The starting design was a 69-residue minibinder that sat with its second and third helices against the catalytic subunit of molybdopterin synthase from Komagataella.

Target sequence: MCDWPIEQEGYTWYGLKNDNIVVFLTYAEIPVQKCIEFVKHGDAGAVIYFGGTTRETFEGREVVHLEYEAHIKMALKTLRNIATNTINSNHSKIHRIVICHRLGVVPKKEESVLIALSSTHRDHGWRAAEEALEDIKKSAEIWKKEQYFKGHSWKGSNDNYLQ

Starting binder sequence: SMAKAIDKMVEALEASGQGKNAAAFLKELKAEGDYETARSAMEFITKHRPLKNAELSLDGDTLTVKPLN

From binder helix 2, F25 lay against target K73, M74 and K77, and E28 formed a salt bridge with target K77. From helix 3, T37 hydrogen-bonded to target K73, S40 and A41 met target H71, and A41 and I45 touched target M74. Binder F44 covered target E69, A70, H71 and E141. Further along, binder K47 and H48 paired with target E69, H48 also rested on target W143, and binder R49 reached target Y161 from the following loop.

All structures and effects on binding described here were computed, not measured.

## Round 1: position 21

The substitution of N to S at position 21 greatly increased predicted affinity over the starting design and was kept. In helix 2, the asparagine had only grazed target T78, S139 and E141. Serine hydrogen-bonded to T78, E141 and the backbone of S139, although binder T37 lost its hydrogen bond to target K73. The shorter side chain probably fitted this polar spot more easily.

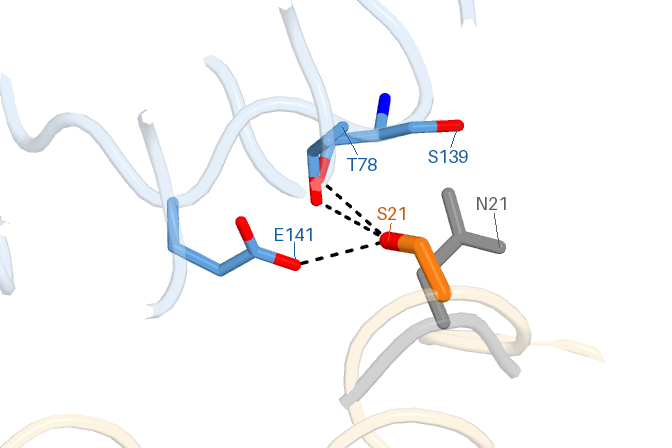
N to S at position 21, with the old side chain in gray, the new one in orange and target T78, S139 and E141 in blue. In every panel, a dashed line is a polar contact in that particular model; the discussion ignores those that don't recur across predictions.

## Round 2: position 34

The variant with D to A at position 34 was predicted to bind far worse than the best design so far. This loop aspartate had hardly touched target K73, yet without it the binder could not be placed reliably. The contacts did not explain this, though D34 may have stabilized the start of helix 3.

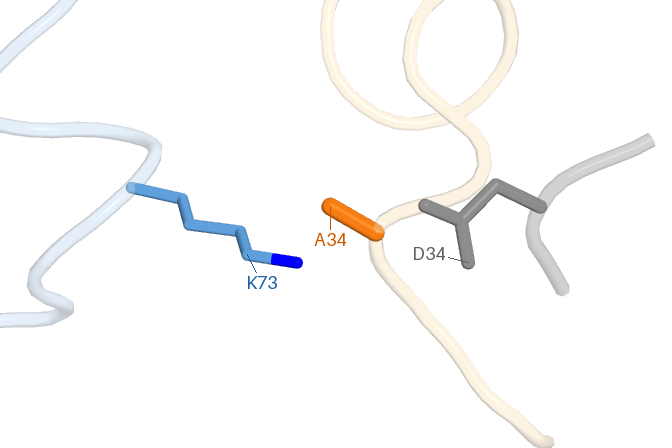
D to A at position 34 near target K73, with the variant laid onto the earlier design's pose.

## Round 3: position 25

With F to Y at position 25, the design was expected to be a roughly equivalent binder, and F25 stayed. Both rings lay against target K73, M74 and K77, suggesting that the added hydroxyl was tolerated. A new backbone hydrogen bond from binder A22 to target E141 brought no clear benefit.

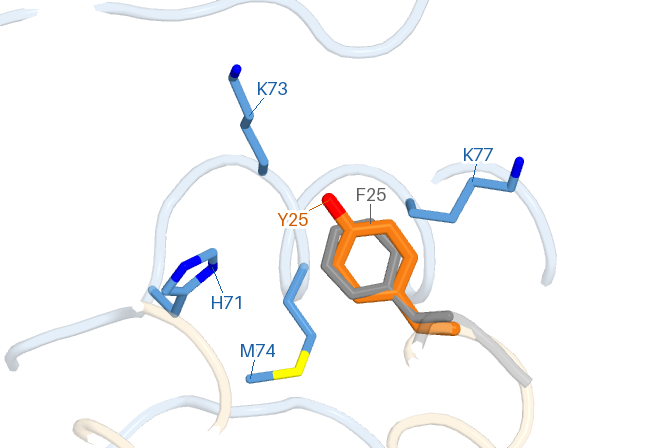
F to Y at position 25, beside target H71, K73, M74 and K77.

## Round 4: position 44

With F to W at position 44, the modelled binder fell far short of the best design so far. Phenylalanine had covered target E69, A70, H71 and E141, whereas the variant had no dependable pose. The larger indole was probably too bulky for that site.

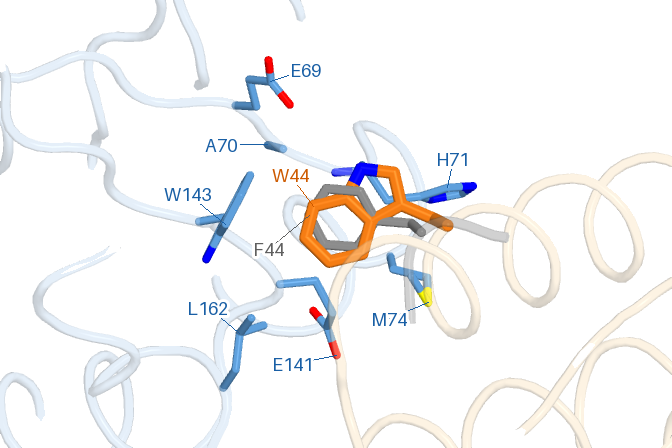
F to W at position 44, among target residues including E69, A70, H71 and E141.

## Round 5: positions 18, 25 and 48

Combining Q to N at position 18, F to L at position 25 and H to W at position 48 sharply decreased predicted affinity. Binder Q18, in a loop, had brushed target Q163, F25 had covered target K73, M74 and K77, and H48 had leaned on target W143. The variant's placement was uncertain. Losing the ring at 25 or adding bulk at 48 could have been responsible, but neither was tested alone.

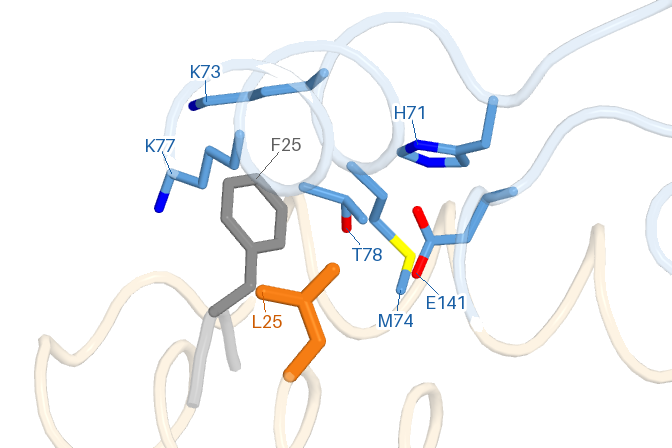
F to L at position 25, with nearby target residues including K73, M74 and K77.

## Round 6: positions 21, 28 and 47

The variant with S to N at position 21, E to K at position 28 and K to E at position 47 was a far worse predicted binder, with no reliable pose. It gave up the hydrogen-bonding serine, put a positive charge where E28 had paired with target K77, and put a negative one near target E69. Charge repulsion plausibly contributed, though the effects could not be separated.

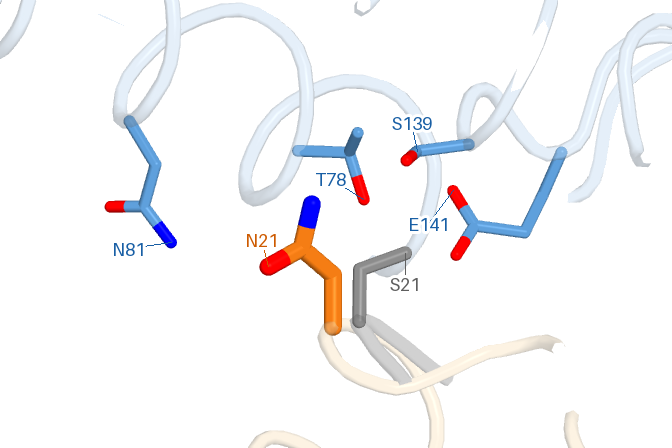
S to N at position 21, beside target T78, N81, S139 and E141.

## Round 7: position 49

With R to K at position 49, the design was predicted to be a superior binder and became the best so far. Arginine had lain against target L162 and Q163 and hydrogen-bonded to the Q163 backbone, while lysine held no lasting contact. Binder A22 gained a backbone hydrogen bond to target E141, and binder F44 lost contact with that residue. These shifts did not clearly explain the gain.

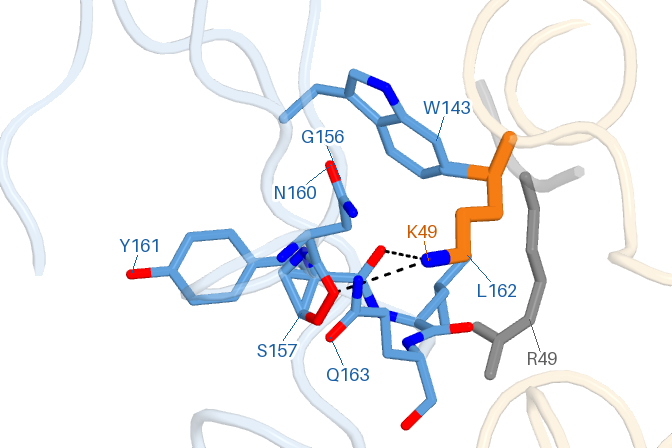
R to K at position 49, near target residues including W143, Y161, L162 and Q163.

## Round 8: positions 18, 22 and 41

With Q to E at position 18, A to R at position 22 and A to D at position 41, the binder heavily underperformed the best design so far in the prediction, and its pose was unresolved. Binder Q18 had touched target Q163, the A22 backbone had bonded to target E141, and A41 had nestled against target H71 and M74. Larger, charged residues may not have fitted where the alanines sat.

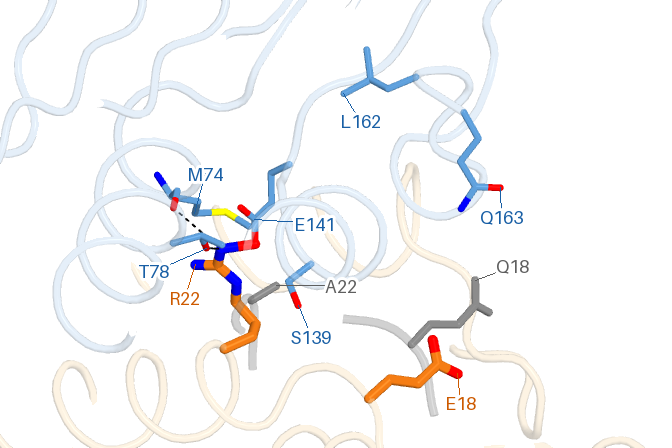
A to R at position 22 and Q to E at position 18, with target residues including M74, E141 and Q163.

## Round 9: positions 18, 40 and 41

Together, Q to M at position 18, S to D at position 40 and A to L at position 41 greatly lowered computed affinity. The original residues had contacted target Q163, H71 and M74, including a hydrogen bond from binder S40 to H71. No trustworthy pose emerged. Disruption around H71 was one possible cause.

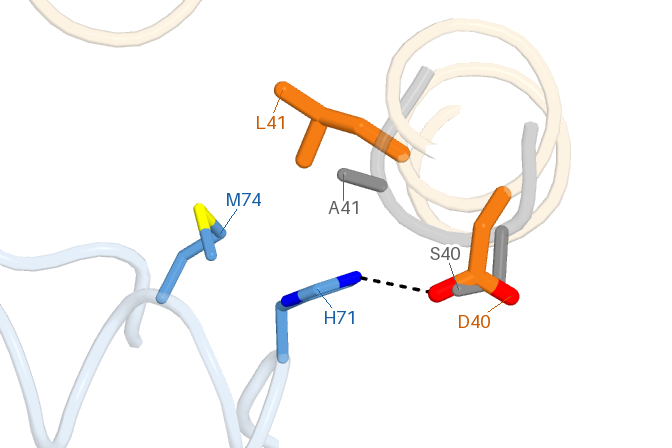
A to L at position 41 and S to D at position 40, beside target H71 and M74.

## Round 10: position 41

On its own, A to L at position 41 gave a far worse predicted binder than the best design so far. Leucine kept alanine's contacts with target H71 and M74, but helix 2 sat differently. Binder S21 and A22 lost their hydrogen bonds to target E141, and binder F25 traded target K73 for T78 and E141. The extra bulk appeared to push the interface out of register, and could have sufficed to explain round 9.

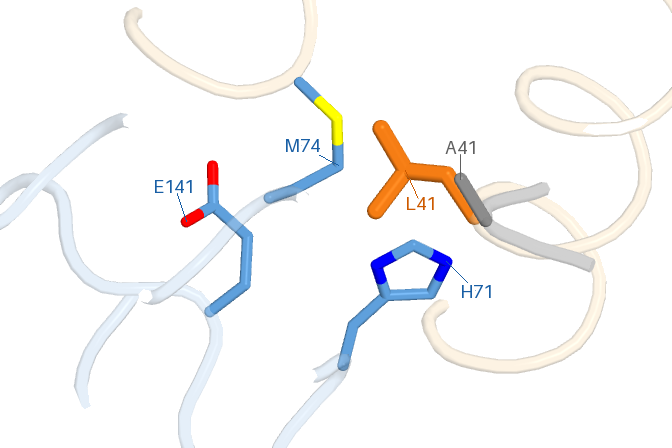
A to L at position 41, beside target H71, M74 and E141.

## Round 11: position 48

With H to R at position 48, the design was expected to bind about equally well, and H48 was retained. Histidine had hydrogen-bonded to target E69 and touched W143 and W154. Arginine lay along target W143 and N160, while binder K47 lost its salt bridge to target E69. The polar links to E69 therefore seemed replaceable.

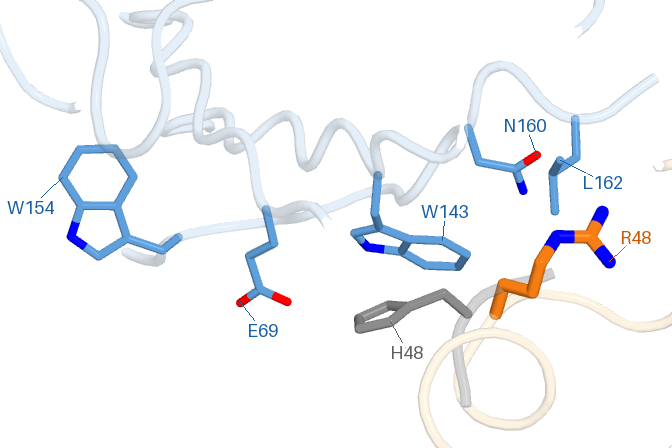
H to R at position 48, with target E69, W143, W154, N160 and L162.

## Round 12: position 45

With I to F at position 45, the modelled binder fell well behind the best design so far. Isoleucine had touched only target M74, and phenylalanine also reached W143 and L162, but binder A22 lost its backbone hydrogen bond to target E141. The large drop despite wider contact suggested a strained fit in this sequence context.

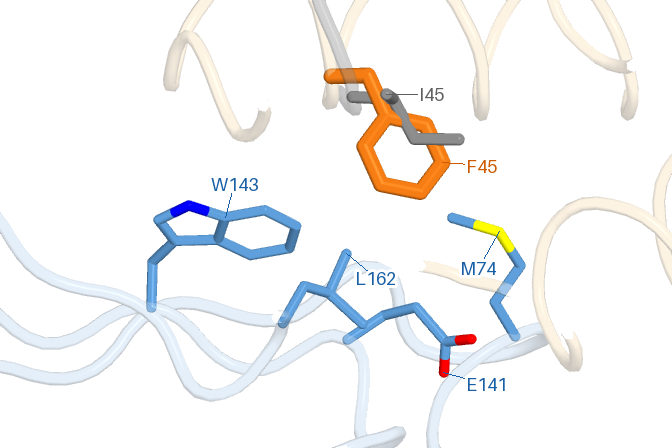
I to F at position 45, beside target M74, E141, W143 and L162.

## Round 13: position 15

After A to E at position 15, predicted affinity roughly matched that of the best design so far, and the substitution was not adopted in this round. Neither residue made a lasting contact with the target from this helix 1 position.

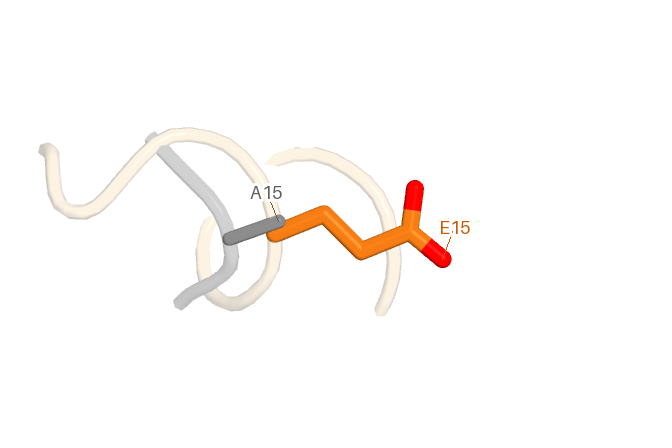
A to E at position 15, with no target residue close enough to be drawn.

## Round 14: position 49

The variant with K to V at position 49 was computed to be a worse binder. Neither side chain held on to the target, but binder S21 lost its hydrogen bonds to target E141 and the S139 backbone. The branched valine may have altered the loop and, indirectly, how the binder sat.

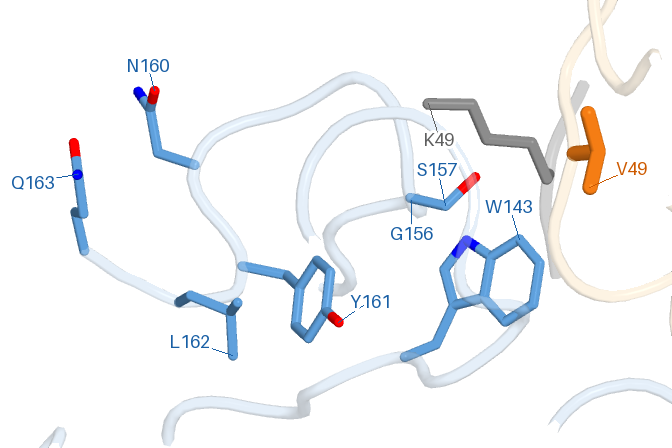
K to V at position 49, near target residues including W143, Y161 and L162.

## Round 15: positions 22, 25 and 40

With A to L at position 22, F to Y at position 25 and S to E at position 40, the design was predicted to be a far inferior binder and could not be placed with confidence. Tyrosine alone had been tolerated in round 3. Suspicion thus fell on crowding at position 22, whose backbone had bonded to target E141, or on replacing the serine that had bonded to target H71.

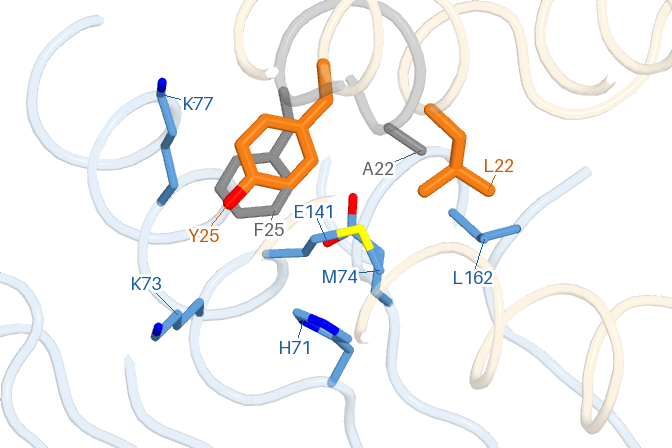
F to Y at position 25 and A to L at position 22, with target residues including K73, M74, K77 and E141.

## Round 16: positions 24, 45 and 49

With A to E at position 24, I to F at position 45 and K to Y at position 49, the binder was predicted to outperform the best design so far, and all three were kept. Unlike lysine, Y49 settled against target W143 and L162 and hydrogen-bonded to the backbones of I142 and W143. Binder position 45 left target M74 and only skimmed L162, while position 24 in helix 2 remained out of contact.

Binder F44 regained target E141, but binder S21 lost its hydrogen bonds to target S139 and E141, and binder K47 its salt bridge to target E69. Tyrosine was a plausible contributor, since F45 alone had fared badly, but no variant isolated it.

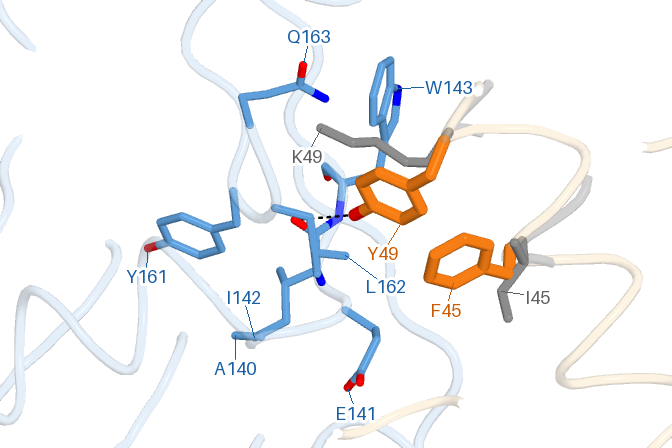
K to Y at position 49 and I to F at position 45, with target residues including I142, W143 and L162.

## Round 17: positions 15, 29 and 46

Combining A to E at position 15, L to S at position 29 and T to I at position 46 increased predicted affinity, and all three were kept. These positions, in helices 1, 2 and 3 respectively, had no persistent target contact before or after. Binder F25 gained contact with target H71, so the helices may have settled differently, but the contacts offered little further explanation.

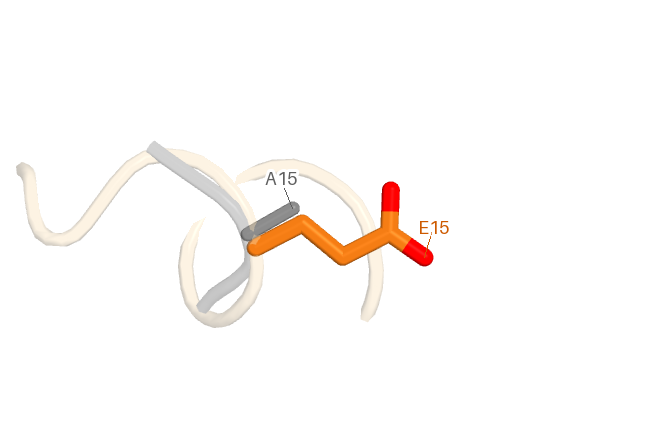
A to E at position 15, with no target residue near enough to appear.

## The final design and what the target favored

The round 17 design was the best overall, with far better predicted binding than the start. Its new residues were E15, S21, E24, S29, F45, I46 and Y49.

Final binder sequence: SMAKAIDKMVEALEESGQGKSAAEFLKESKAEGDYETARSAMEFFIKHYPLKNAELSLDGDTLTVKPLN

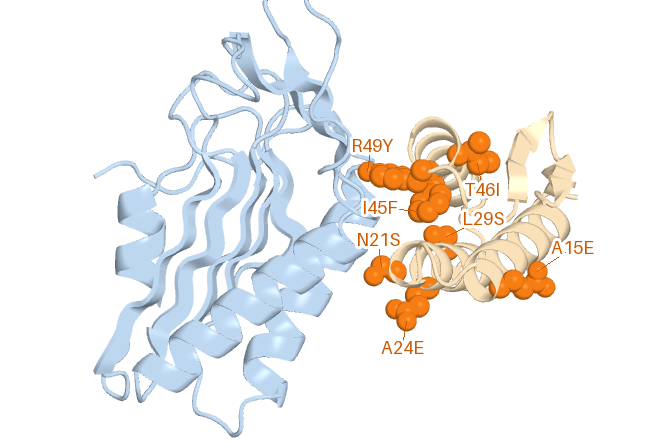
The final complex, with the target in pale blue, the binder in pale orange and the side chains that differ from the start as orange spheres.

The predictions favored aromatic side chains at three binder positions: F25 (or Y) against target K73, M74 and K77, F44 over target E69 to H71 and E141, and Y49, alongside its companion substitutions, against target W143 and L162. They favored small residues where the chains came close: binder S21 by target T78, A22 by target E141, and S40 and A41 by target H71. Binder E28 kept its salt bridge with target K77, and position 48 accepted H or R against target W143.

The predictions argued against W at 44, L at 41, A at 34, V at 49 and F at 45 as a lone change. They also disfavored combinations that reversed the charges at 28 and 47, enlarged position 22 or made position 40 acidic.